# Designing a minibinder for an Asp23/Gls24 family protein

The target is an Asp23/Gls24 family envelope stress response protein from Peptostreptococcaceae.

Target sequence: MENNNCGQIKISNEVVSTIAWIAALEVEGVESSQSIADKLLKNNGVKIQLEEEVVTVDIMVVVKFGFAIPDVAFKVQENVKNAVETMTGLDVSQVNIHVQGVSFKKDKEEAKKN

Starting binder sequence: SSEDRAARILSRLMRLLKKNKKAEEVVIEILEAMAENSPSPKVRKLARAILERPRISKKKFKKFMQMMFHFVKAGQFNEESVKELIEILQ

In silico complex, binder last:
């Protein structure tokens, strides 16, 4: 096993992806239909690439109806980059936002509480 | 600010600890990364204090979360507010 290529031996992809996902869900207009716990288990909505201490983050989001996709995507990029850098000290060079679609669904948090 | 953002995300991480035991290990790893590697001294200090209090009572936890939310909402995540947050964890 290689120790690491980034020089940050204690910071796993799971740490970065979890922070990134929470930061994305905070942005108004991002659909939060899956619980954070479910995303931690699957880790399918965020992809982390660590190359020589440089982090690339790819995030798949669904945007709520009535929000401008470019505005939401820009805010997600900004929030994710800042959160990851402030919390982990890693240098985030790119945050790529992949908008999968638009959601017309109601509040999923109520369905989760049943 | 970047520190207000970190405090807000930490607040959500702390809720995961209370709600989901499977998420607990990841949240602890995040707190460890914050304590060791965050460029913000306030973020490092707060993360260390949380990690050293694994047996905090529900009453203290609720008070901590309410105060954290208050400071983040007001944009007052500074040295004085971090000290108050840490004192609640005592």
């Amino acid at each position: 096993m290689e120790n690491n290529n980034c020089g940050q031996i204690k910071i796993s992809n799971e740490v970065v992806s979890t922070i990134a996902w929470i930061a994305a869900l905070e942005v108004e207009g991002v659909e939060s239909s899956q619980s954070i716990a479910d995303k931690l288990l699957k880790n399918n909505g965020v992809k982390i690439q660590l190359e020589e201490e440089v982090v690339t983050v790819d995030i798949m989001v669904v945007v709520k109806f009535g929000f401008a996709i470019p505005d939401v995507a820009f805010k997600v990029q900004e929030n994710v980059k800042n959160a990851v850098e402030t919390m982990t000290g890693l240098d985030v060079s790119q945050v790529n936002i992949h908008v999968q679609g638009v959601s017309f669904k109601k509040d999923k948090e109520e369905a989760k509480k049943n | 600010s970047s520190e207000d953002r970190a405090a807000r995300i930490l607040s959500r991480l702390m809720r995961l600890l209370k709600k989901n035991k499977k998420a607990e290990e990841v949240v602890i790893e995040i707190l460890e990364a914050m304590a060791e590697n965050s460029p913000s001294p306030k973020v490092r200090k707060l993360a260390r204090a949380i990690l050293e209090r694994p047996r905090i009572s529900k009453k203290k936890f609720k008070k901590f979360m309410q105060m954290m939310f208050h400071f983040v909402k007001a944009g007052q995540f500074n040295e004085e507010s971090v000290k108050e947050l840490i004192e609640i964890l005592q």

All structures and binding outcomes here come from computation, not measurement.

## The first helix and its surroundings

What happens when the starting binder receives p.Ala6Met and p.Glu36Ile?

The mutant is predicted to bind far worse, and no reliable complex emerges. Binder Ala6 only grazes target Thr86 and Met87, while binder Glu36 brushes target Lys10. Methionine may crowd the helix face, but the two effects cannot be separated. The starting design remains the current lead.

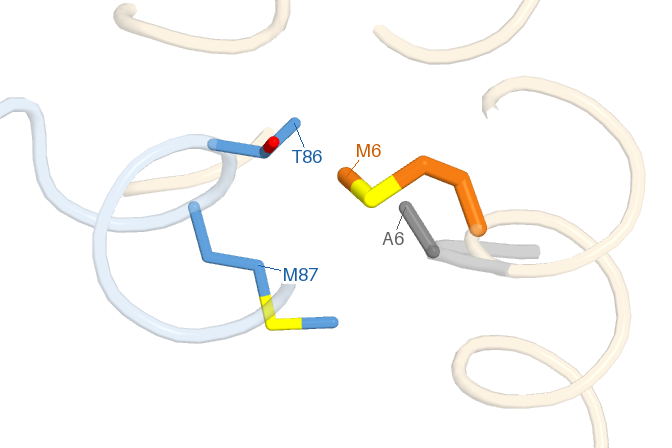
The p.Ala6Met site near target Thr86 and Met87, with the old side chain gray, the new one orange and target residues blue. Throughout, dashed lines are the polar contacts of just the one model drawn; the discussion ignores those that don't recur across predictions.

How does p.Arg8Glu fare alone?

It is expected to reduce affinity sharply, leaving the binder's placement uncertain. Binder Arg8 lies against target Glu26 and forms a salt bridge with it. Reversing the charge probably turns that attraction into repulsion.

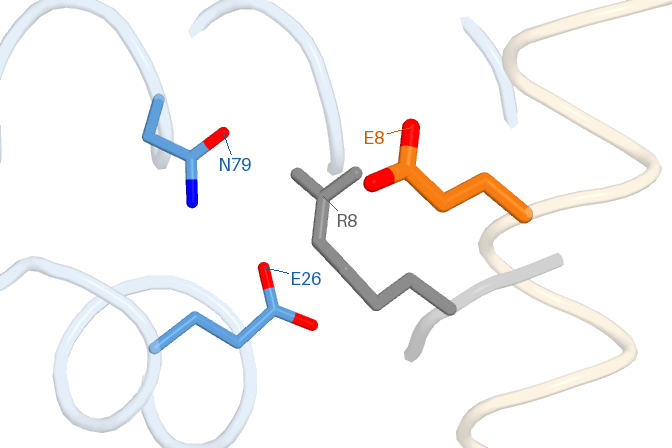
The p.Arg8Glu site with target Glu26 and Asn79.

What follows from p.Leu10Gln with p.Leu13Thr?

Predicted binding is greatly reduced, with no dependable model of the complex. Binder Leu13 rests against target Ile22, and binder Leu10 just reaches target Met87. Polar replacements may weaken this hydrophobic patch or the binder's own fold.

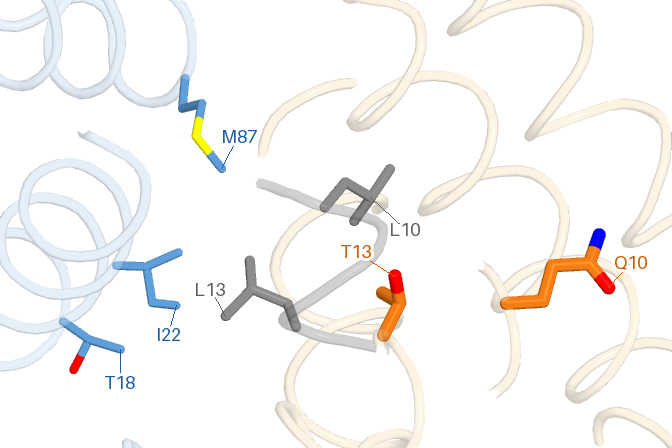
The p.Leu10Gln and p.Leu13Thr mutant laid onto the earlier pose, with target Thr18, Ile22 and Met87.

And if the same positions take p.Leu10Lys and p.Leu13Ala?

This too is a much poorer predicted binder, without a settled orientation. Lysine brings a charge near target Met87, and alanine offers little surface to target Ile22. Both mutants suggest that at least one of these leucines matters.

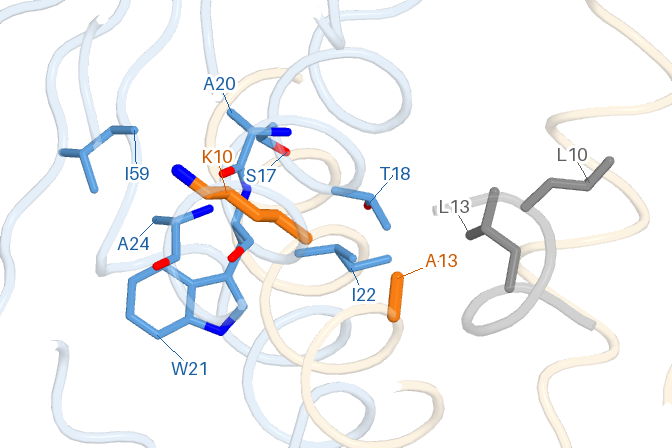
The p.Leu10Lys and p.Leu13Ala mutant laid onto the earlier pose, with target residues including Thr18, Trp21 and Ile22.

What is the effect of p.Ser2Thr with p.Leu16Phe?

The pair is predicted to diminish binding severely, and its docking is unresolved. Binder Ser2 sits against target Thr86, while binder Leu16 skims target Ile22. A rigid aromatic ring may be hard to fit at position 16, though the branched threonine could also contribute.

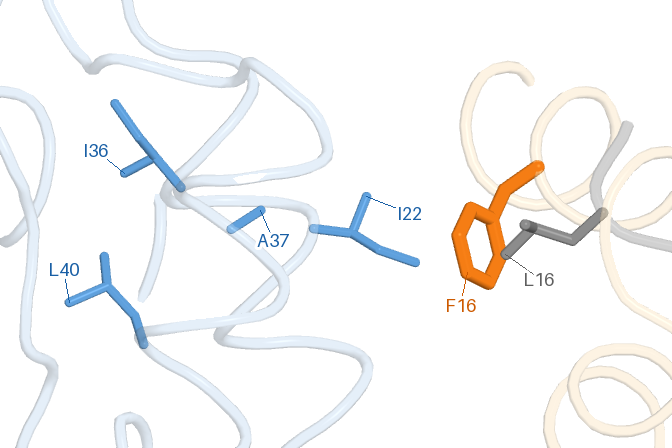
The p.Leu16Phe site with target Ile22, Ile36, Ala37 and Leu40.

## The loops and the second helix

How does the binder respond to p.Ala23Arg and p.Pro39Lys?

It is predicted to bind worse. Binder Ala23 has no consistent partner, and arginine there only brushes target Leu41. At binder position 39, proline's close fit against target Thr86 gives way to a hydrogen bond between the backbones. Neither new charge finds a salt bridge, so both long side chains may offer little in return.

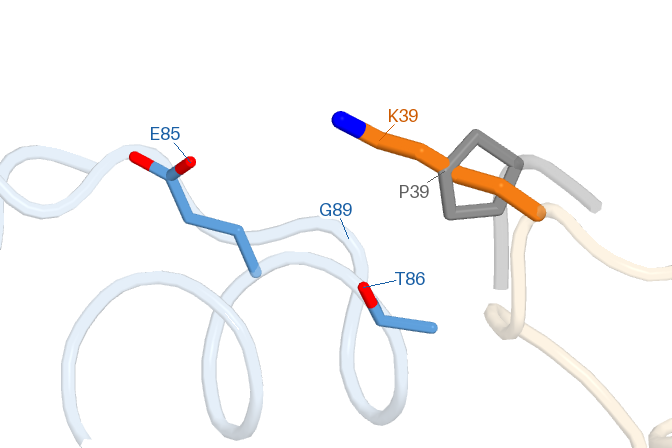
The p.Pro39Lys site with target Glu85, Thr86 and Gly89.

What does p.Asn20Gln do?

Predicted binding falls steeply, and the complex cannot be modelled with confidence. Binder Asn20 has no lasting contact with the target, so contacts do not explain this. Asparagine readily adopts unusual backbone angles and may support the loop between the first two helices.

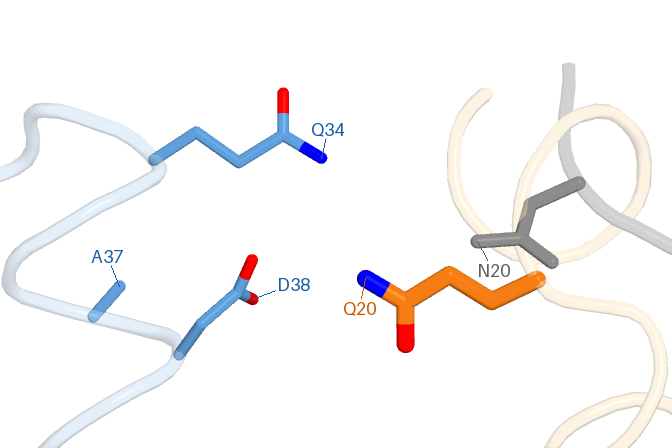
The p.Asn20Gln site with target Gln34, Ala37 and Asp38.

What comes of combining p.Leu16Tyr and p.Ile30Trp?

The combination is expected to reduce affinity greatly and yields no trustworthy arrangement. Binder Ile30 nestles against target Val15, Thr18 and Ile19, where tryptophan may be too large. Tyrosine also puts a ring at binder position 16, near target Ile22, so either replacement could be responsible.

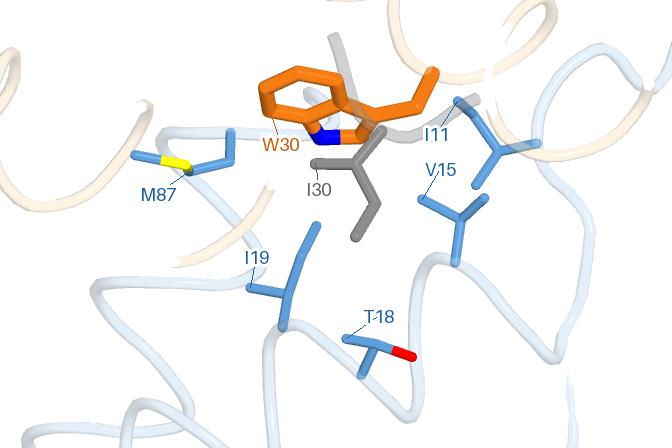
The p.Ile30Trp site with target Ile11, Val15, Thr18, Ile19 and Met87.

## The hydrophobic face of the first helix

How does p.Ile9Leu compare with the current lead?

It is a far poorer predicted binder, with no convincing placement. Binder Ile9 fits among target Ile22, Ala23, Ala83 and Met87. Leucine is equally large and similarly hydrophobic but branches farther from the backbone, which suggests that this pocket selects for shape.

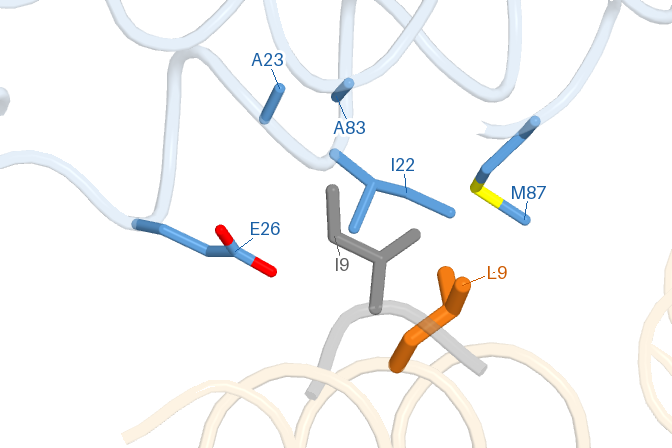
The p.Ile9Leu site with target Ile22, Ala23, Glu26, Ala83 and Met87.

What about p.Ser2Gly, p.Ile9Ala and p.Leu13Phe together?

The mutant is predicted to bind much worse, and its position on the target is unclear. Alanine probably underfills the Ile9 pocket, phenylalanine adds bulk beside target Ile22, and glycine removes the side chain that meets target Thr86. Their individual costs are unknown.

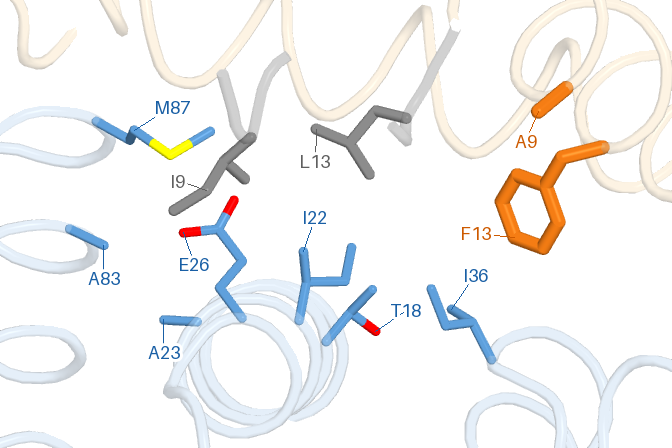
The p.Ile9Ala and p.Leu13Phe sites laid onto the earlier pose, with target residues including Ile22, Ala23, Ala83 and Met87.

What results from p.Leu16Ala with p.Glu36Asn?

Predicted binding is improved, and this mutant becomes the current lead. Binder position 16 trades a glancing touch on target Ile22 for contact with target Ile36, while binder Asn36 no longer reaches target Lys10. Binder Val26 gains target Leu40, although binder Ile9 loses target Ala83. The smaller alanine may let the surfaces settle together, but its effect is not isolated.

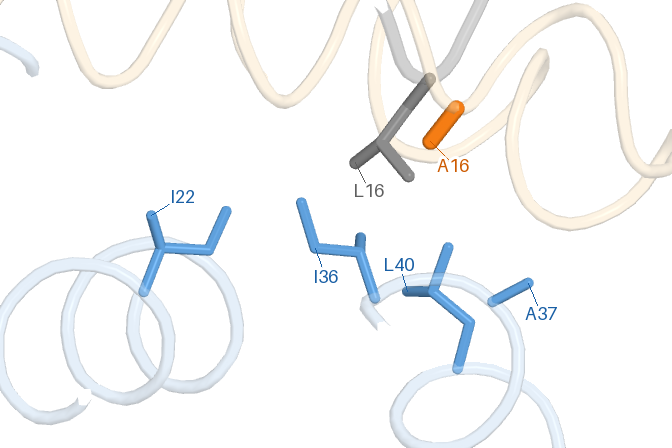
The p.Leu16Ala site with target Ile22, Ile36, Ala37 and Leu40.

## Around the end of the second helix

What changes with p.Asn37Arg?

This replacement is predicted to boost binding and joins the current lead. Binder Asn37 contacts only target Ile11. Arginine keeps that contact, lies along target Thr88, hydrogen-bonds to the backbone of target Gly7 and Thr88, and forms a salt bridge with target Glu53. Its reach and charge plausibly explain the gain. Elsewhere, binder Arg12 meets target Glu26, while binder Ala16 slips away from target Ile36.

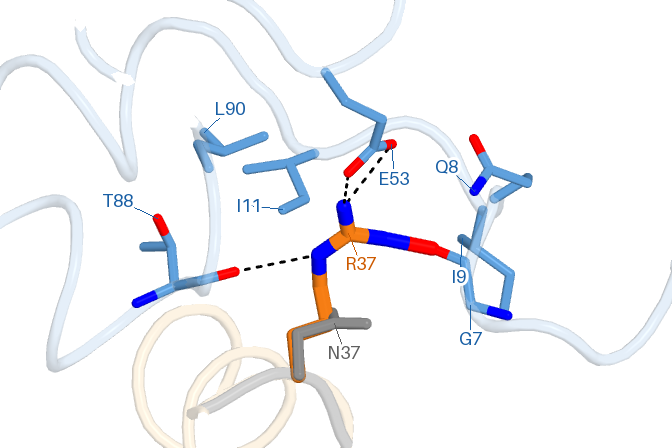
The p.Asn37Arg site with target residues including Gly7, Ile11, Glu53 and Thr88.

Where do p.Ile30Val and p.Arg37Asn leave the design?

The mutant is a poorer predicted binder, so the current lead stands. Asparagine retains target Ile11 but gives up arginine's hydrogen bonds and salt bridge, consistent with the previous result. The shorter binder Val30 keeps target Val15 and Ile19 but loses Thr18, which binder Leu13 now touches.

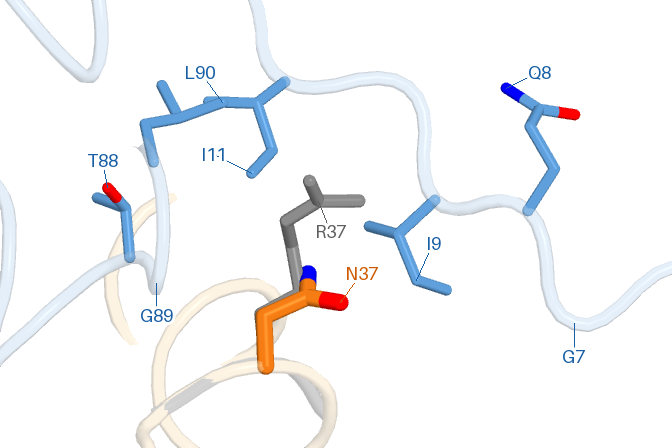
The p.Arg37Asn site with target residues including Gly7, Ile11 and Thr88.

How do p.Ala6His and p.Pro39Glu affect the current lead?

They are expected to reduce affinity drastically, and no credible complex forms in the model. Binder Ala6 now sits snugly against target Met87, where histidine, like methionine earlier, may lack room. Glutamate replaces the proline beside target Thr86 and could be repelled by nearby target Glu85.

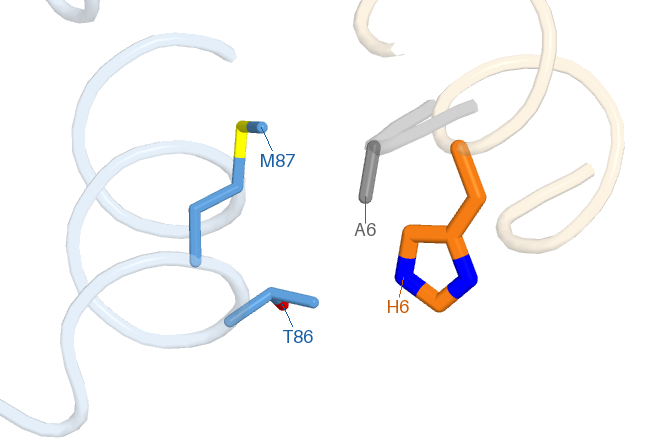
The p.Ala6His site with target Thr86 and Met87.

What is the outcome of p.Arg5Leu, p.Asn36Asp and p.Pro39Arg?

Together they are expected to enhance affinity, and all three enter the current lead. Binder Leu5 keeps arginine's contacts with target Asn79, Asn82 and Ala83, minus the hydrogen bond to Asn79. Binder Asp36 picks up target Ile9, and binder Ala16 regains target Ile36.

Binder Arg39 forms salt bridges with target Glu85 and Asp91 and hydrogen-bonds to the backbone of target Glu85, Gly89 and Leu90. Like lysine earlier, it also bonds backbone to backbone with target Thr86. Lysine makes none of the other links, so arginine's broad guanidinium group may suit this acidic loop particularly well, though credit cannot go to one replacement.

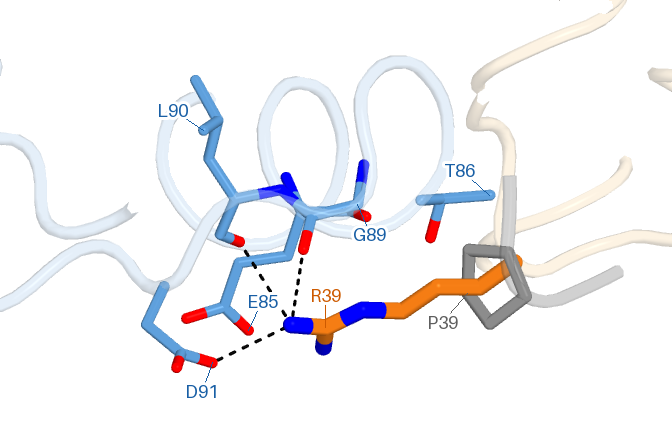
The p.Pro39Arg site with target Glu85, Thr86, Gly89, Leu90 and Asp91.

## Along both helices

What do p.Lys19Glu, p.Lys21Gly and p.Ile30Val do together?

Predicted binding is reduced. Binder position 19 loses its contact with target Ala37, position 21 has no regular partner before or after, and Val30 again falls short of target Thr18. Binder Lys22 also loses its salt bridge to target Glu14, and binder Ala23 leaves target Leu40. This end of the interface seems to loosen as a whole.

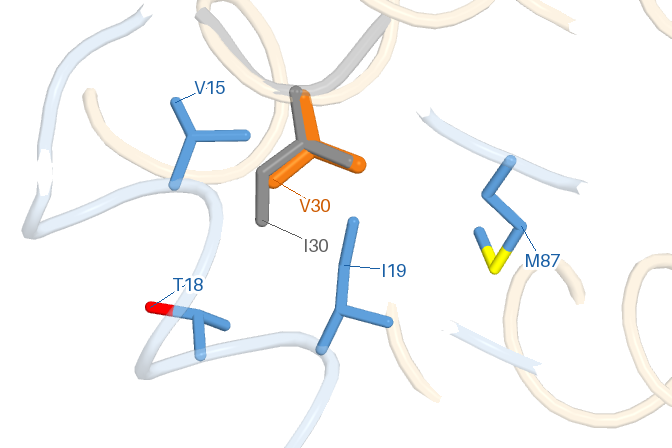
The p.Ile30Val site with target Val15, Thr18, Ile19 and Met87.

How does a mutant with p.Leu5His, p.Ala16Met and p.Ala23Met perform?

It is predicted to bind worse. Binder His5 gains hydrogen bonds to target Glu26 and Asn79 but loses target Asn82. Binder Met16 shifts from target Ile36 to Ile22, and binder Met23 gives up target Leu40 for a faint touch on Thr18. Binder Lys19 and Lys22 lose their hold on target Ala37, Glu14 and Leu41, suggesting that the larger side chains push this end away.

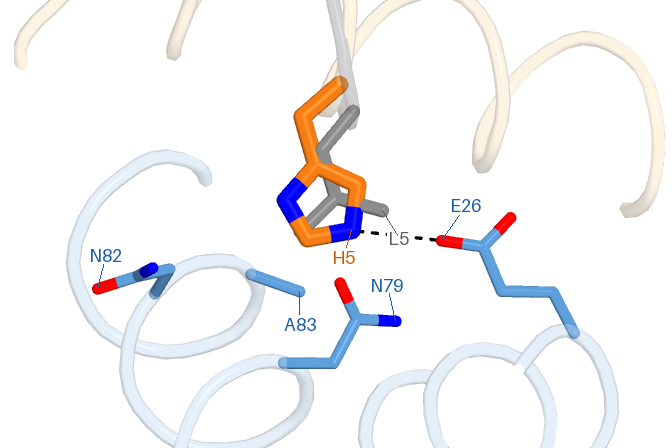
The p.Leu5His site with target Glu26, Asn79, Asn82 and Ala83.

What is the result of p.Ser2Ala with p.Arg53Ala?

Predicted binding is essentially unchanged, and the current lead is kept. Binder Ala2 still touches target Thr86 without serine's hydrogen bond, and binder position 53 has no stable target contact in either form. Neither that bond nor the arginine appears essential.

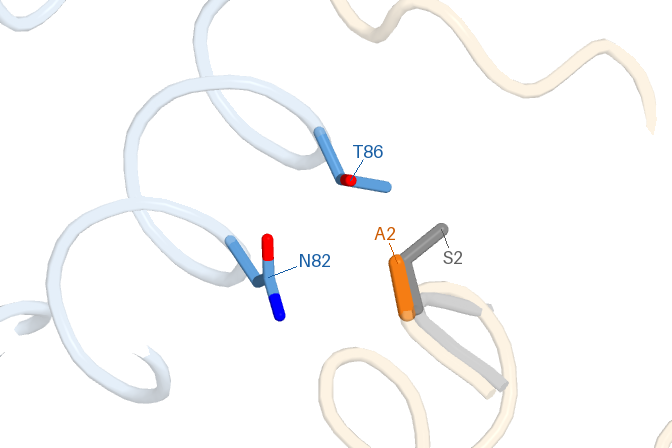
The p.Ser2Ala site with target Asn82 and Thr86.

What happens with p.Glu29Asp and p.Ala33Val?

The mutant is predicted to bind about as well as the current lead, and neither replacement is adopted. Shortening binder Glu29 removes a close approach to the like-charged target Glu14 but weakens contact with target Val15. Binder Val33 adds target Val15 and Thr88 to alanine's contact with Ile11. The gains and losses may cancel, or all may be minor.

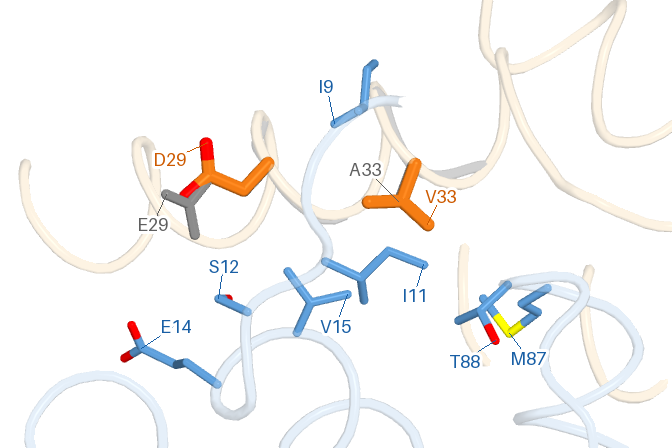
The p.Glu29Asp and p.Ala33Val sites with target residues including Ile11, Glu14, Val15 and Thr88.

## The whole interface

The best design carries p.Arg5Leu, p.Leu16Ala, p.Glu36Asp, p.Asn37Arg and p.Pro39Arg relative to the start. It is predicted to bind far better, with a confidently modelled interface.

Final binder sequence: SSEDLAARILSRLMRALKKNKKAEEVVIEILEAMADRSRSPKVRKLARAILERPRISKKKFKKFMQMMFHFVKAGQFNEESVKELIEILQ

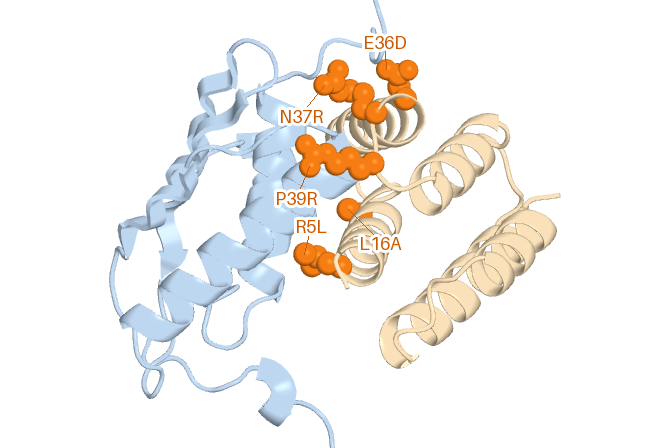
The final complex, with the target pale blue, the binder pale orange and side chains that differ from the start as orange spheres.

The predictions favor a closely fitted aliphatic center: binder Ile9 against target Ile22, Ala23 and Met87, binder Leu13 against target Ile22, and binder Ile30 against target Val15, Thr18 and Ile19. Around it they favor alanine at binder positions 6, 16 and 23, facing target Met87, Ile36 and Leu40, although these preferences come from combined replacements.

At the rim, they favor positive side chains that reach the target's acidic groups: binder Arg8 and Arg12 for Glu26, Lys22 for Glu14, Arg37 for Glu53, and Arg39 for Glu85 and Asp91. Arg37 and Arg39 also hydrogen-bond to the target's backbone.

Binder positions 2, 29, 33 and 53 appear to tolerate some change. The predictions argue against reversing the charge of Arg8, reshaping Ile9, making the central leucines polar or enlarging the interface alanines at 6, 16 and 23. They also favor keeping binder Asn20, despite its lack of a steady partner on the target.